# Tuning a minibinder against a Deinococcus DUF7352 protein

The target is a DUF7352 domain-containing protein from Deinococcus: MTRDIIFKYPLQHGPDGTVLTLPHGAQPVHAGLQRTGPQLWIRHVDSRQGPTDVRTFRIVATGEVFPVDAGHIATYFSGDLVWHVIELTRPKAPARPSSGWLS

The starting design is a 90-residue helical minibinder: NLLSKSEKEELGAILLNEVQQRLEKRAMRYKKLLGAKLQVVVRKVFGFADKIFRELMKQAKDEKELRNVAKETEKEAKKVLEKLVKEYGQ

The site centres on target strand residues A61, L81, V82 and W83, bordered by loops. Binder helix 1 runs from the target's Q34–G37 loop to its L81, while helix 2 lies against the strands and reaches target E64, Q12 and H13. All structures and binding effects here are computed, and only experiments could confirm them.

Each design is compared with the baseline, the best design so far, which is initially the starting sequence.

## Helix 1 and the strand-facing side of helix 2

The first design makes the edit A13S in helix 1, where alanine rests against target T36. Taken alone, this variant may well bind as tightly as the baseline, by prediction. Serine keeps the same contact, and its hydroxyl seems to find no useful partner.

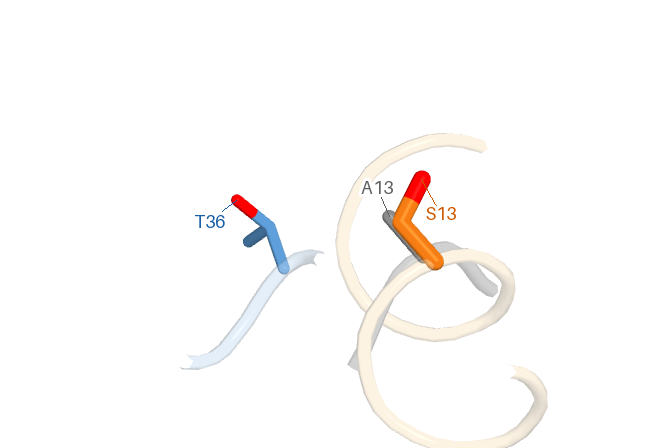
Binder edit A13S beside target T36, with the old side chain gray, the new one orange and target residues blue. Only one of the repeated predictions is pictured each time, with dashes for its possible hydrogen bonds; a bond that most other predictions lack is treated as absent in the text.

Next, A13H is paired with R43H, which replaces a helix 2 arginine that touches target A61 and W83 and forms a salt bridge with target E64. When both enter the baseline, predicted binding weakens. Binder H13 touches target P10 and T36, while binder H43 stays on target W83 and hydrogen bonds to its E64 and I59 backbone. The salt bridge to target E64 is gone, but either edit could be responsible.

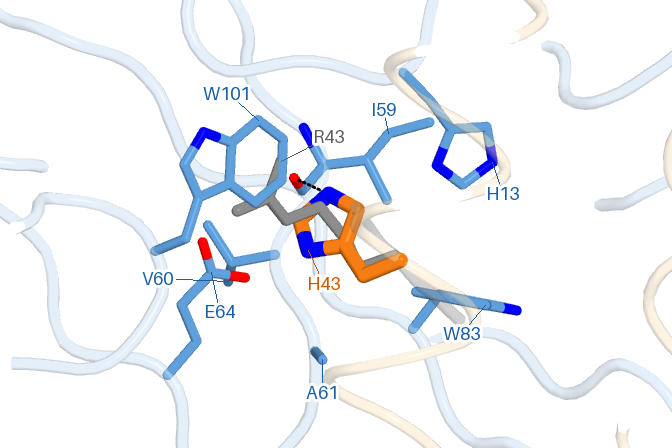
Binder edit R43H among target H13, I59, A61, E64 and W83.

V40P and F46M change a valine lying against target E64 and a phenylalanine against target H13 and W83. Per the model, the pair probably lowers affinity. Methionine keeps the ring's partners, while proline only grazes target A61. Proline lacks a backbone NH and may disturb helix 2, though losing the aromatic ring could also matter.

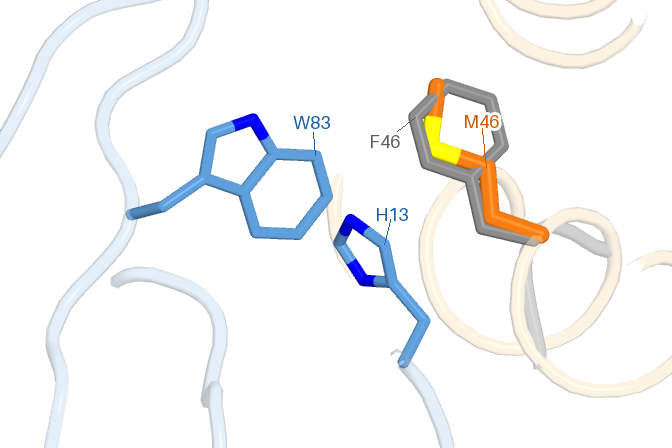
Binder edit F46M with target H13 and W83.

Q39M replaces a glutamine that contacts target A61, L81, V82 and W83 and hydrogen bonds to that valine's backbone. The computed call for this edit is weaker binding than the baseline. Methionine retains the other contacts but loses target V82, suggesting that nonpolar packing cannot replace the amide's hydrogen bond.

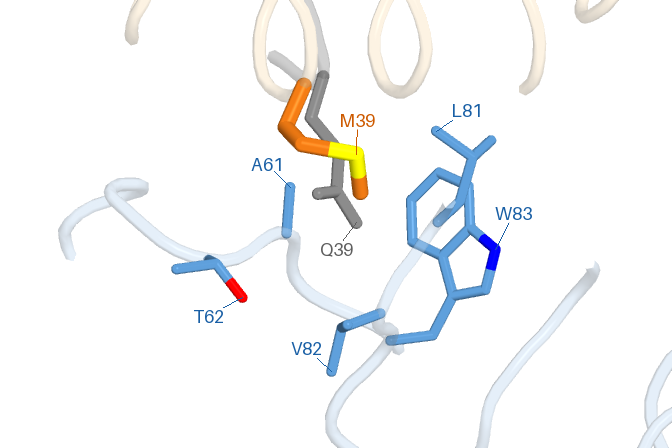
Binder edit Q39M with target A61, L81, V82 and W83.

## The target loops around H13 and R35

D50T and R54Q alter helix 2 residues that both touch target Q12, with the aspartate also bonding to the backbone of target H13. With both edits in place, binding is expected to fall sharply. Binder Q54 hydrogen bonds to target Q12, and binder T50 touches that residue but makes no backbone bond. A short, branched threonine may be poorly placed to supply it, although the edits are not separated.

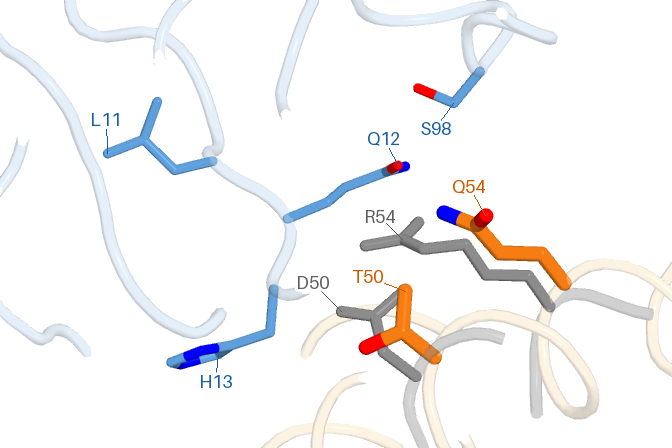
Binder edits D50T and R54Q near target L11, Q12 and H13.

N17D and F46Y change an asparagine that bonds to the backbone of target Q34 and R35, and the ring against target H13 and W83. Taken as a whole, this variant may well bind far less tightly in the model. Tyrosine keeps the ring's contacts, whereas aspartate touches target R35 and G37 without the hydrogen bonds. Asparagine can donate to backbone carbonyls and aspartate cannot, a plausible cause, though tyrosine's hydroxyl may contribute.

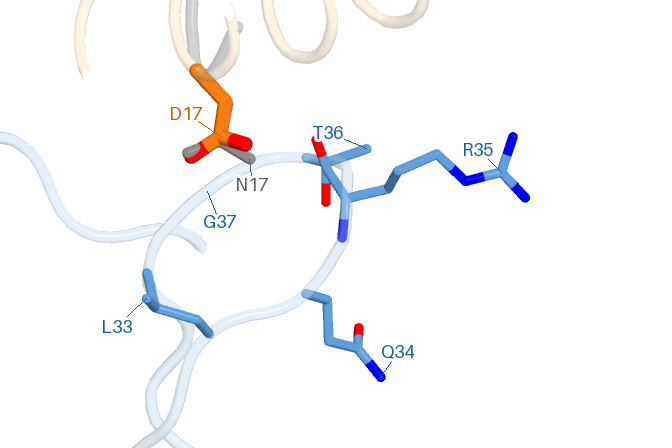
Binder edit N17D beside target residues L33 to G37.

D50E lengthens the aspartate that touches target Q12 and bonds to the backbone of target H13. When it is introduced, predicted binding improves, and this design becomes the baseline. Glutamate keeps those contacts, packs against target H13, and adds hydrogen bonds to that histidine's side chain and the target's G14 backbone. Binder R43 now engages target H13 too. The extra methylene probably lets the same charge sit more snugly against the loop.

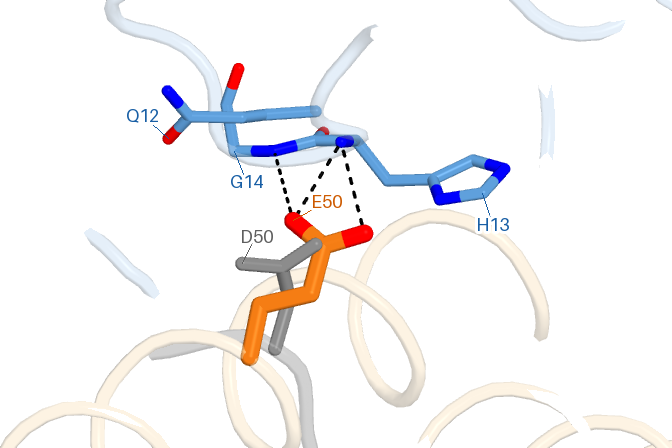
Binder edit D50E with target Q12, H13 and G14.

## Around target W83, and binder helix 3

F46S removes the ring that lies against target H13 and W83. The model indicates that this probably lowers affinity. Serine reaches only the histidine, and binder E50 loses its hold on that side chain. A larger residue seems necessary to span the gap to target W83.

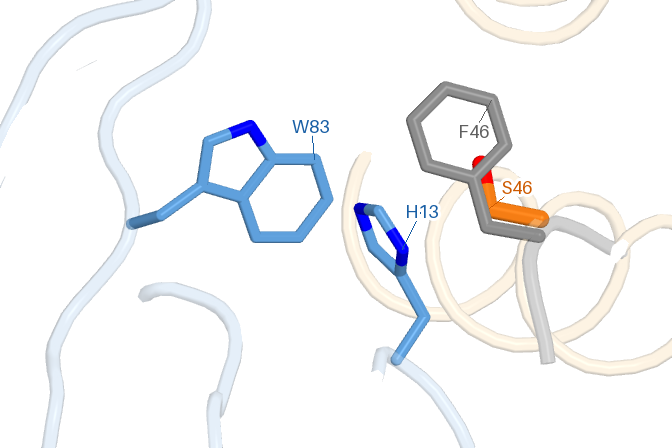
Binder edit F46S with target H13 and W83.

K83E and Y88F lie in binder helix 3, where neither original residue has a lasting target contact. Here the computed call is essentially unchanged binding. The replacements make no lasting contact either, which probably explains why a charge reversal and a lost hydroxyl are tolerated.

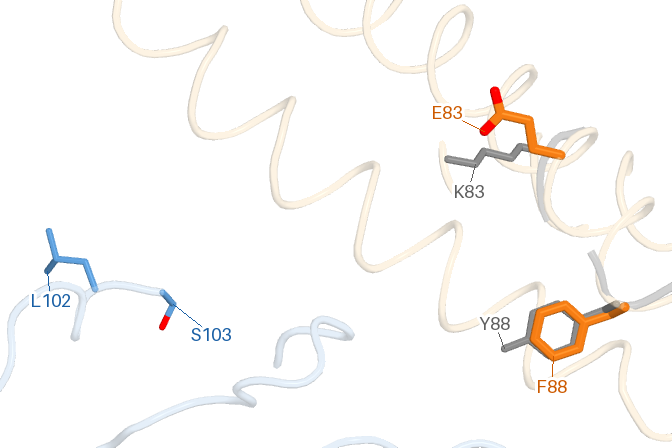
Binder edits K83E and Y88F with target L102 and S103.

R43A shortens the arginine that now contacts target H13 and W83 and pairs with target E64. With this edit, binding is expected to stay level with the baseline. Alanine touches only target W83, and binder E50 loses its bonds to the target's H13 side chain and G14 backbone, while still packing on the histidine. The contacts do not explain this tolerance, and they warn against assuming that every salt bridge or hydrogen bond adds affinity.

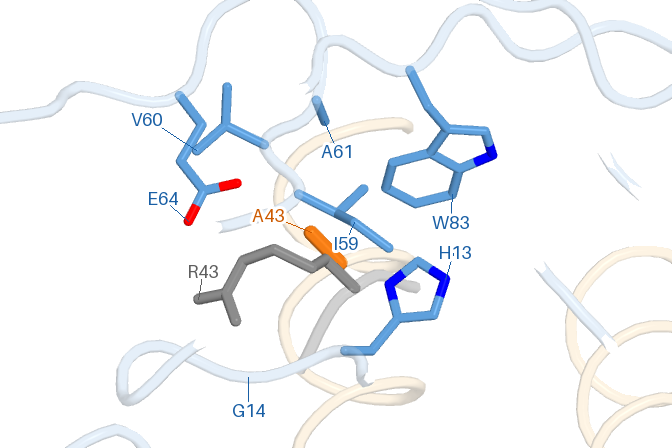
Binder edit R43A among target H13, G14, A61, E64 and W83.

V42N puts an amide in place of a valine resting on target W83. On its own, this edit may well make binding much weaker, the prediction suggests. Asparagine touches target L81 instead, and binder R43 and E50 no longer pack against target H13. A polar group in this greasy patch probably gives up water without gaining a bonding partner.

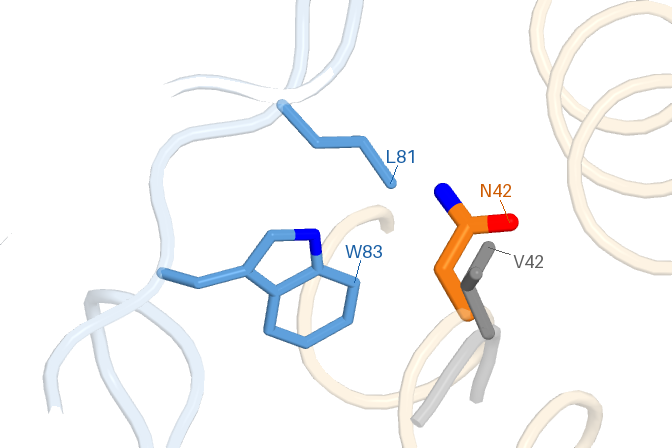
Binder edit V42N with target L81 and W83.

Q39N and F46H change the glutamine bonded to the backbone of target V82 and the ring against target H13 and W83. When both are introduced, modelled binding improves, and they join D50E in the baseline. Asparagine keeps the backbone bond and contacts with target A61 and L81 but leaves target W83, and histidine keeps the ring's partners. Binder Q21 and E24 also gain hydrogen bonds to target S78. The smaller side chains may let the helices settle better, but neither edit can be credited alone.

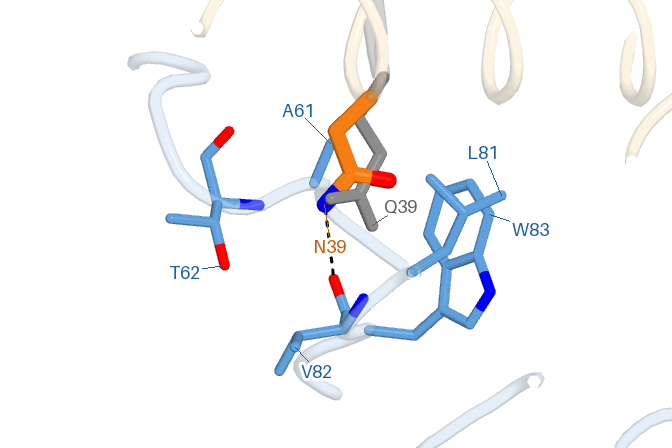
Binder edit Q39N with target A61, T62, L81, V82 and W83.

R43V and E50Q alter the arginine spanning target H13, E64 and W83 and the glutamate against the target's Q12–G14 loop. Per the model, affinity probably drops steeply. Valine touches only target W83, glutamine keeps only the bond to the target's H13 backbone, and binder N39 shifts its backbone bond from target V82 to T62. Since R43A is tolerated in the previous baseline, the lost charge at position 50 or valine's branching seems a likelier cause than the missing salt bridge.

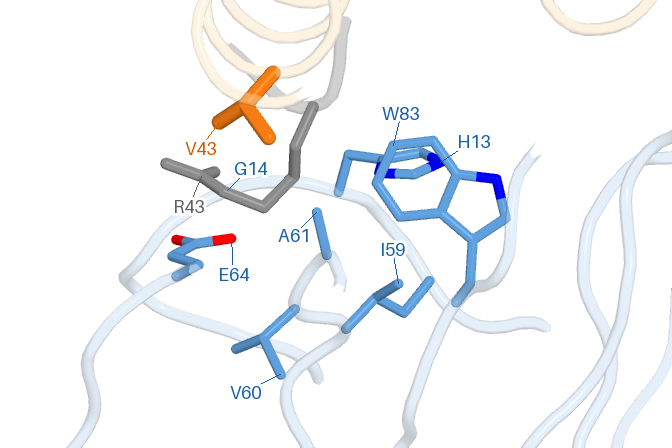
Binder edit R43V among target H13, G14, A61, E64 and W83.

## The binder loop and its flanking helices

A36L enlarges a binder loop residue that only brushes target T62. Once this edit is made, binding is expected to remain about level. Leucine makes the same glancing contact, so its added bulk apparently finds nothing to fill.

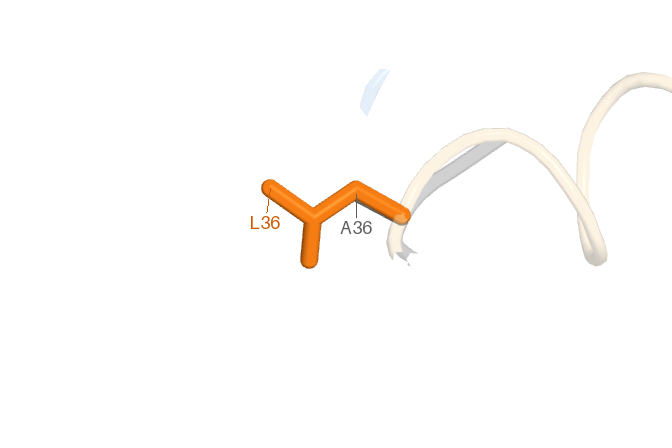
Binder edit A36L, with no target residue near enough to draw.

N39Q and R43Q replace the asparagine bonded to target V82 and the arginine paired with target E64. Taken together, they may well loosen predicted binding. Binder Q39 keeps the backbone bond, and binder Q43 hydrogen bonds to the target's H13, E64 and I59 backbone. However, binder E50 loses its grip on the target's H13 side chain, and binder M28 leaves target L81. These losses may outweigh the new bonds.

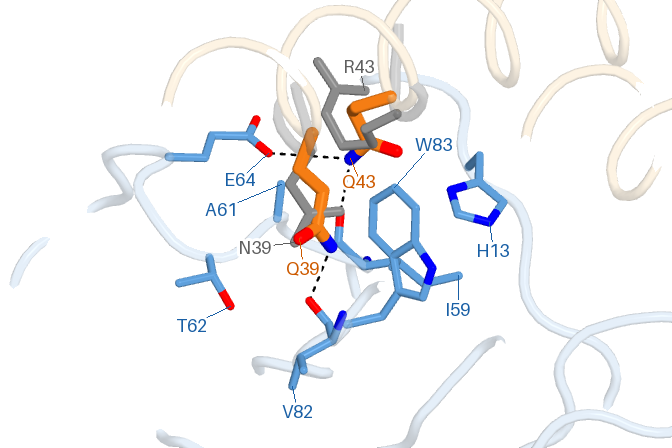
Binder edits R43Q and N39Q with target H13, I59, E64, V82 and W83.

I14V trims a helix 1 isoleucine lying against target R35 and T36. When it enters the baseline, computed binding is essentially unchanged. Valine keeps only target R35, suggesting that the contact with the threonine contributes little.

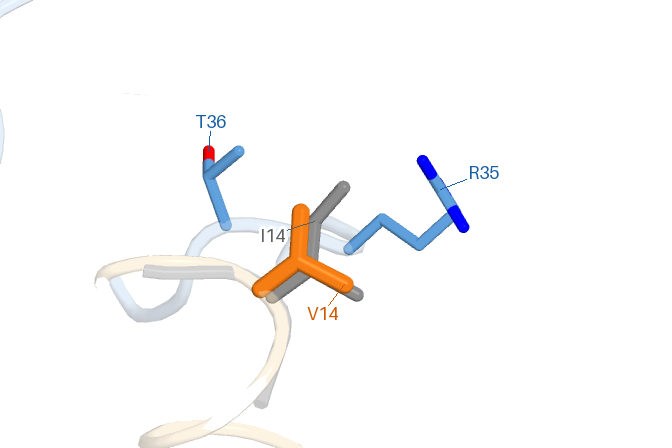
Binder edit I14V with target R35 and T36.

E24Y and N39Q change a glutamate that bonds to target S78 and touches target L81, and the asparagine bonded to target V82. According to the model, the pair probably lowers affinity greatly. Glutamine keeps its backbone bond, and tyrosine stays on target L81 without bonding to the serine. Binder M28 and V42 lose target L81, and binder H46 loses target W83. The bulky tyrosine may push the helices out of place, although N39Q could share the blame.

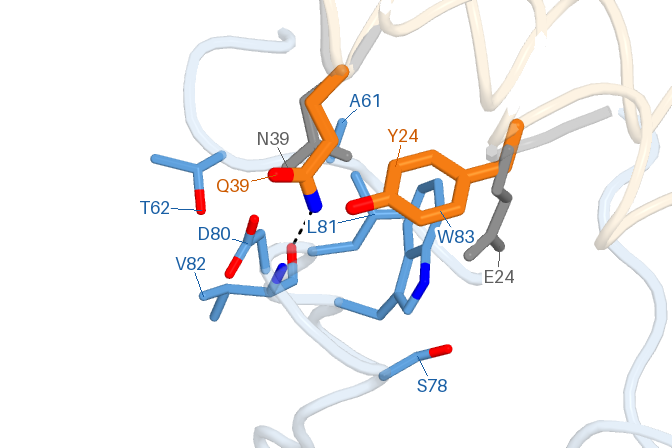
Binder edits N39Q and E24Y with target A61, S78, L81, V82 and W83.

## The whole interface

The best design carries Q39N, F46H and D50E. It is predicted to bind far better than the start, and its interface is modelled with confidence.

Its sequence is: NLLSKSEKEELGAILLNEVQQRLEKRAMRYKKLLGAKLNVVVRKVHGFAEKIFRELMKQAKDEKELRNVAKETEKEAKKVLEKLVKEYGQ

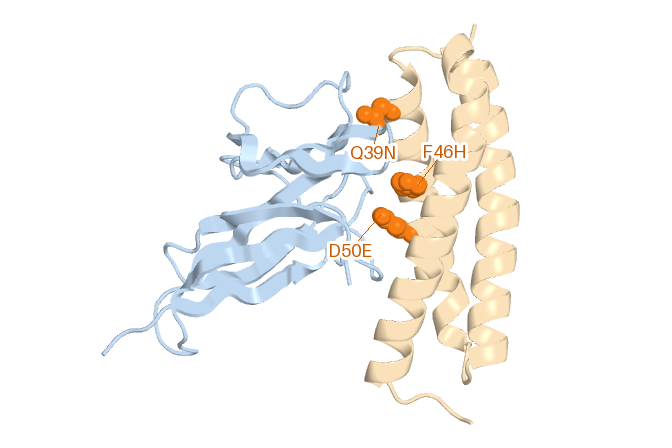
The final complex, with the target pale blue, the binder pale orange and the side chains changed by Q39N, F46H and D50E as orange spheres.

The predictions favor a binder whose helix 2 combines nonpolar packing with hydrogen bonds to the target backbone. That means an amide at binder position 39 for target V82, a nonpolar valine at 42 against target L81 and W83, a ring at 46 spanning target H13 and W83, and glutamate at 50 for the target's Q12–G14 loop. Asparagine at 39 with histidine at 46 is the best pairing tried. On helix 1, the predictions favor keeping binder N17 and E24, though that evidence comes from paired edits.

Binder positions 13, 14, 36, 43, 83 and 88 accept at least one substitution with little predicted effect. The clearest things to avoid are methionine at 39, a polar amide at 42 and a small residue such as serine at 46. Paired edits also argue for caution with proline at 40, tyrosine at 24 and uncharged residues at 50.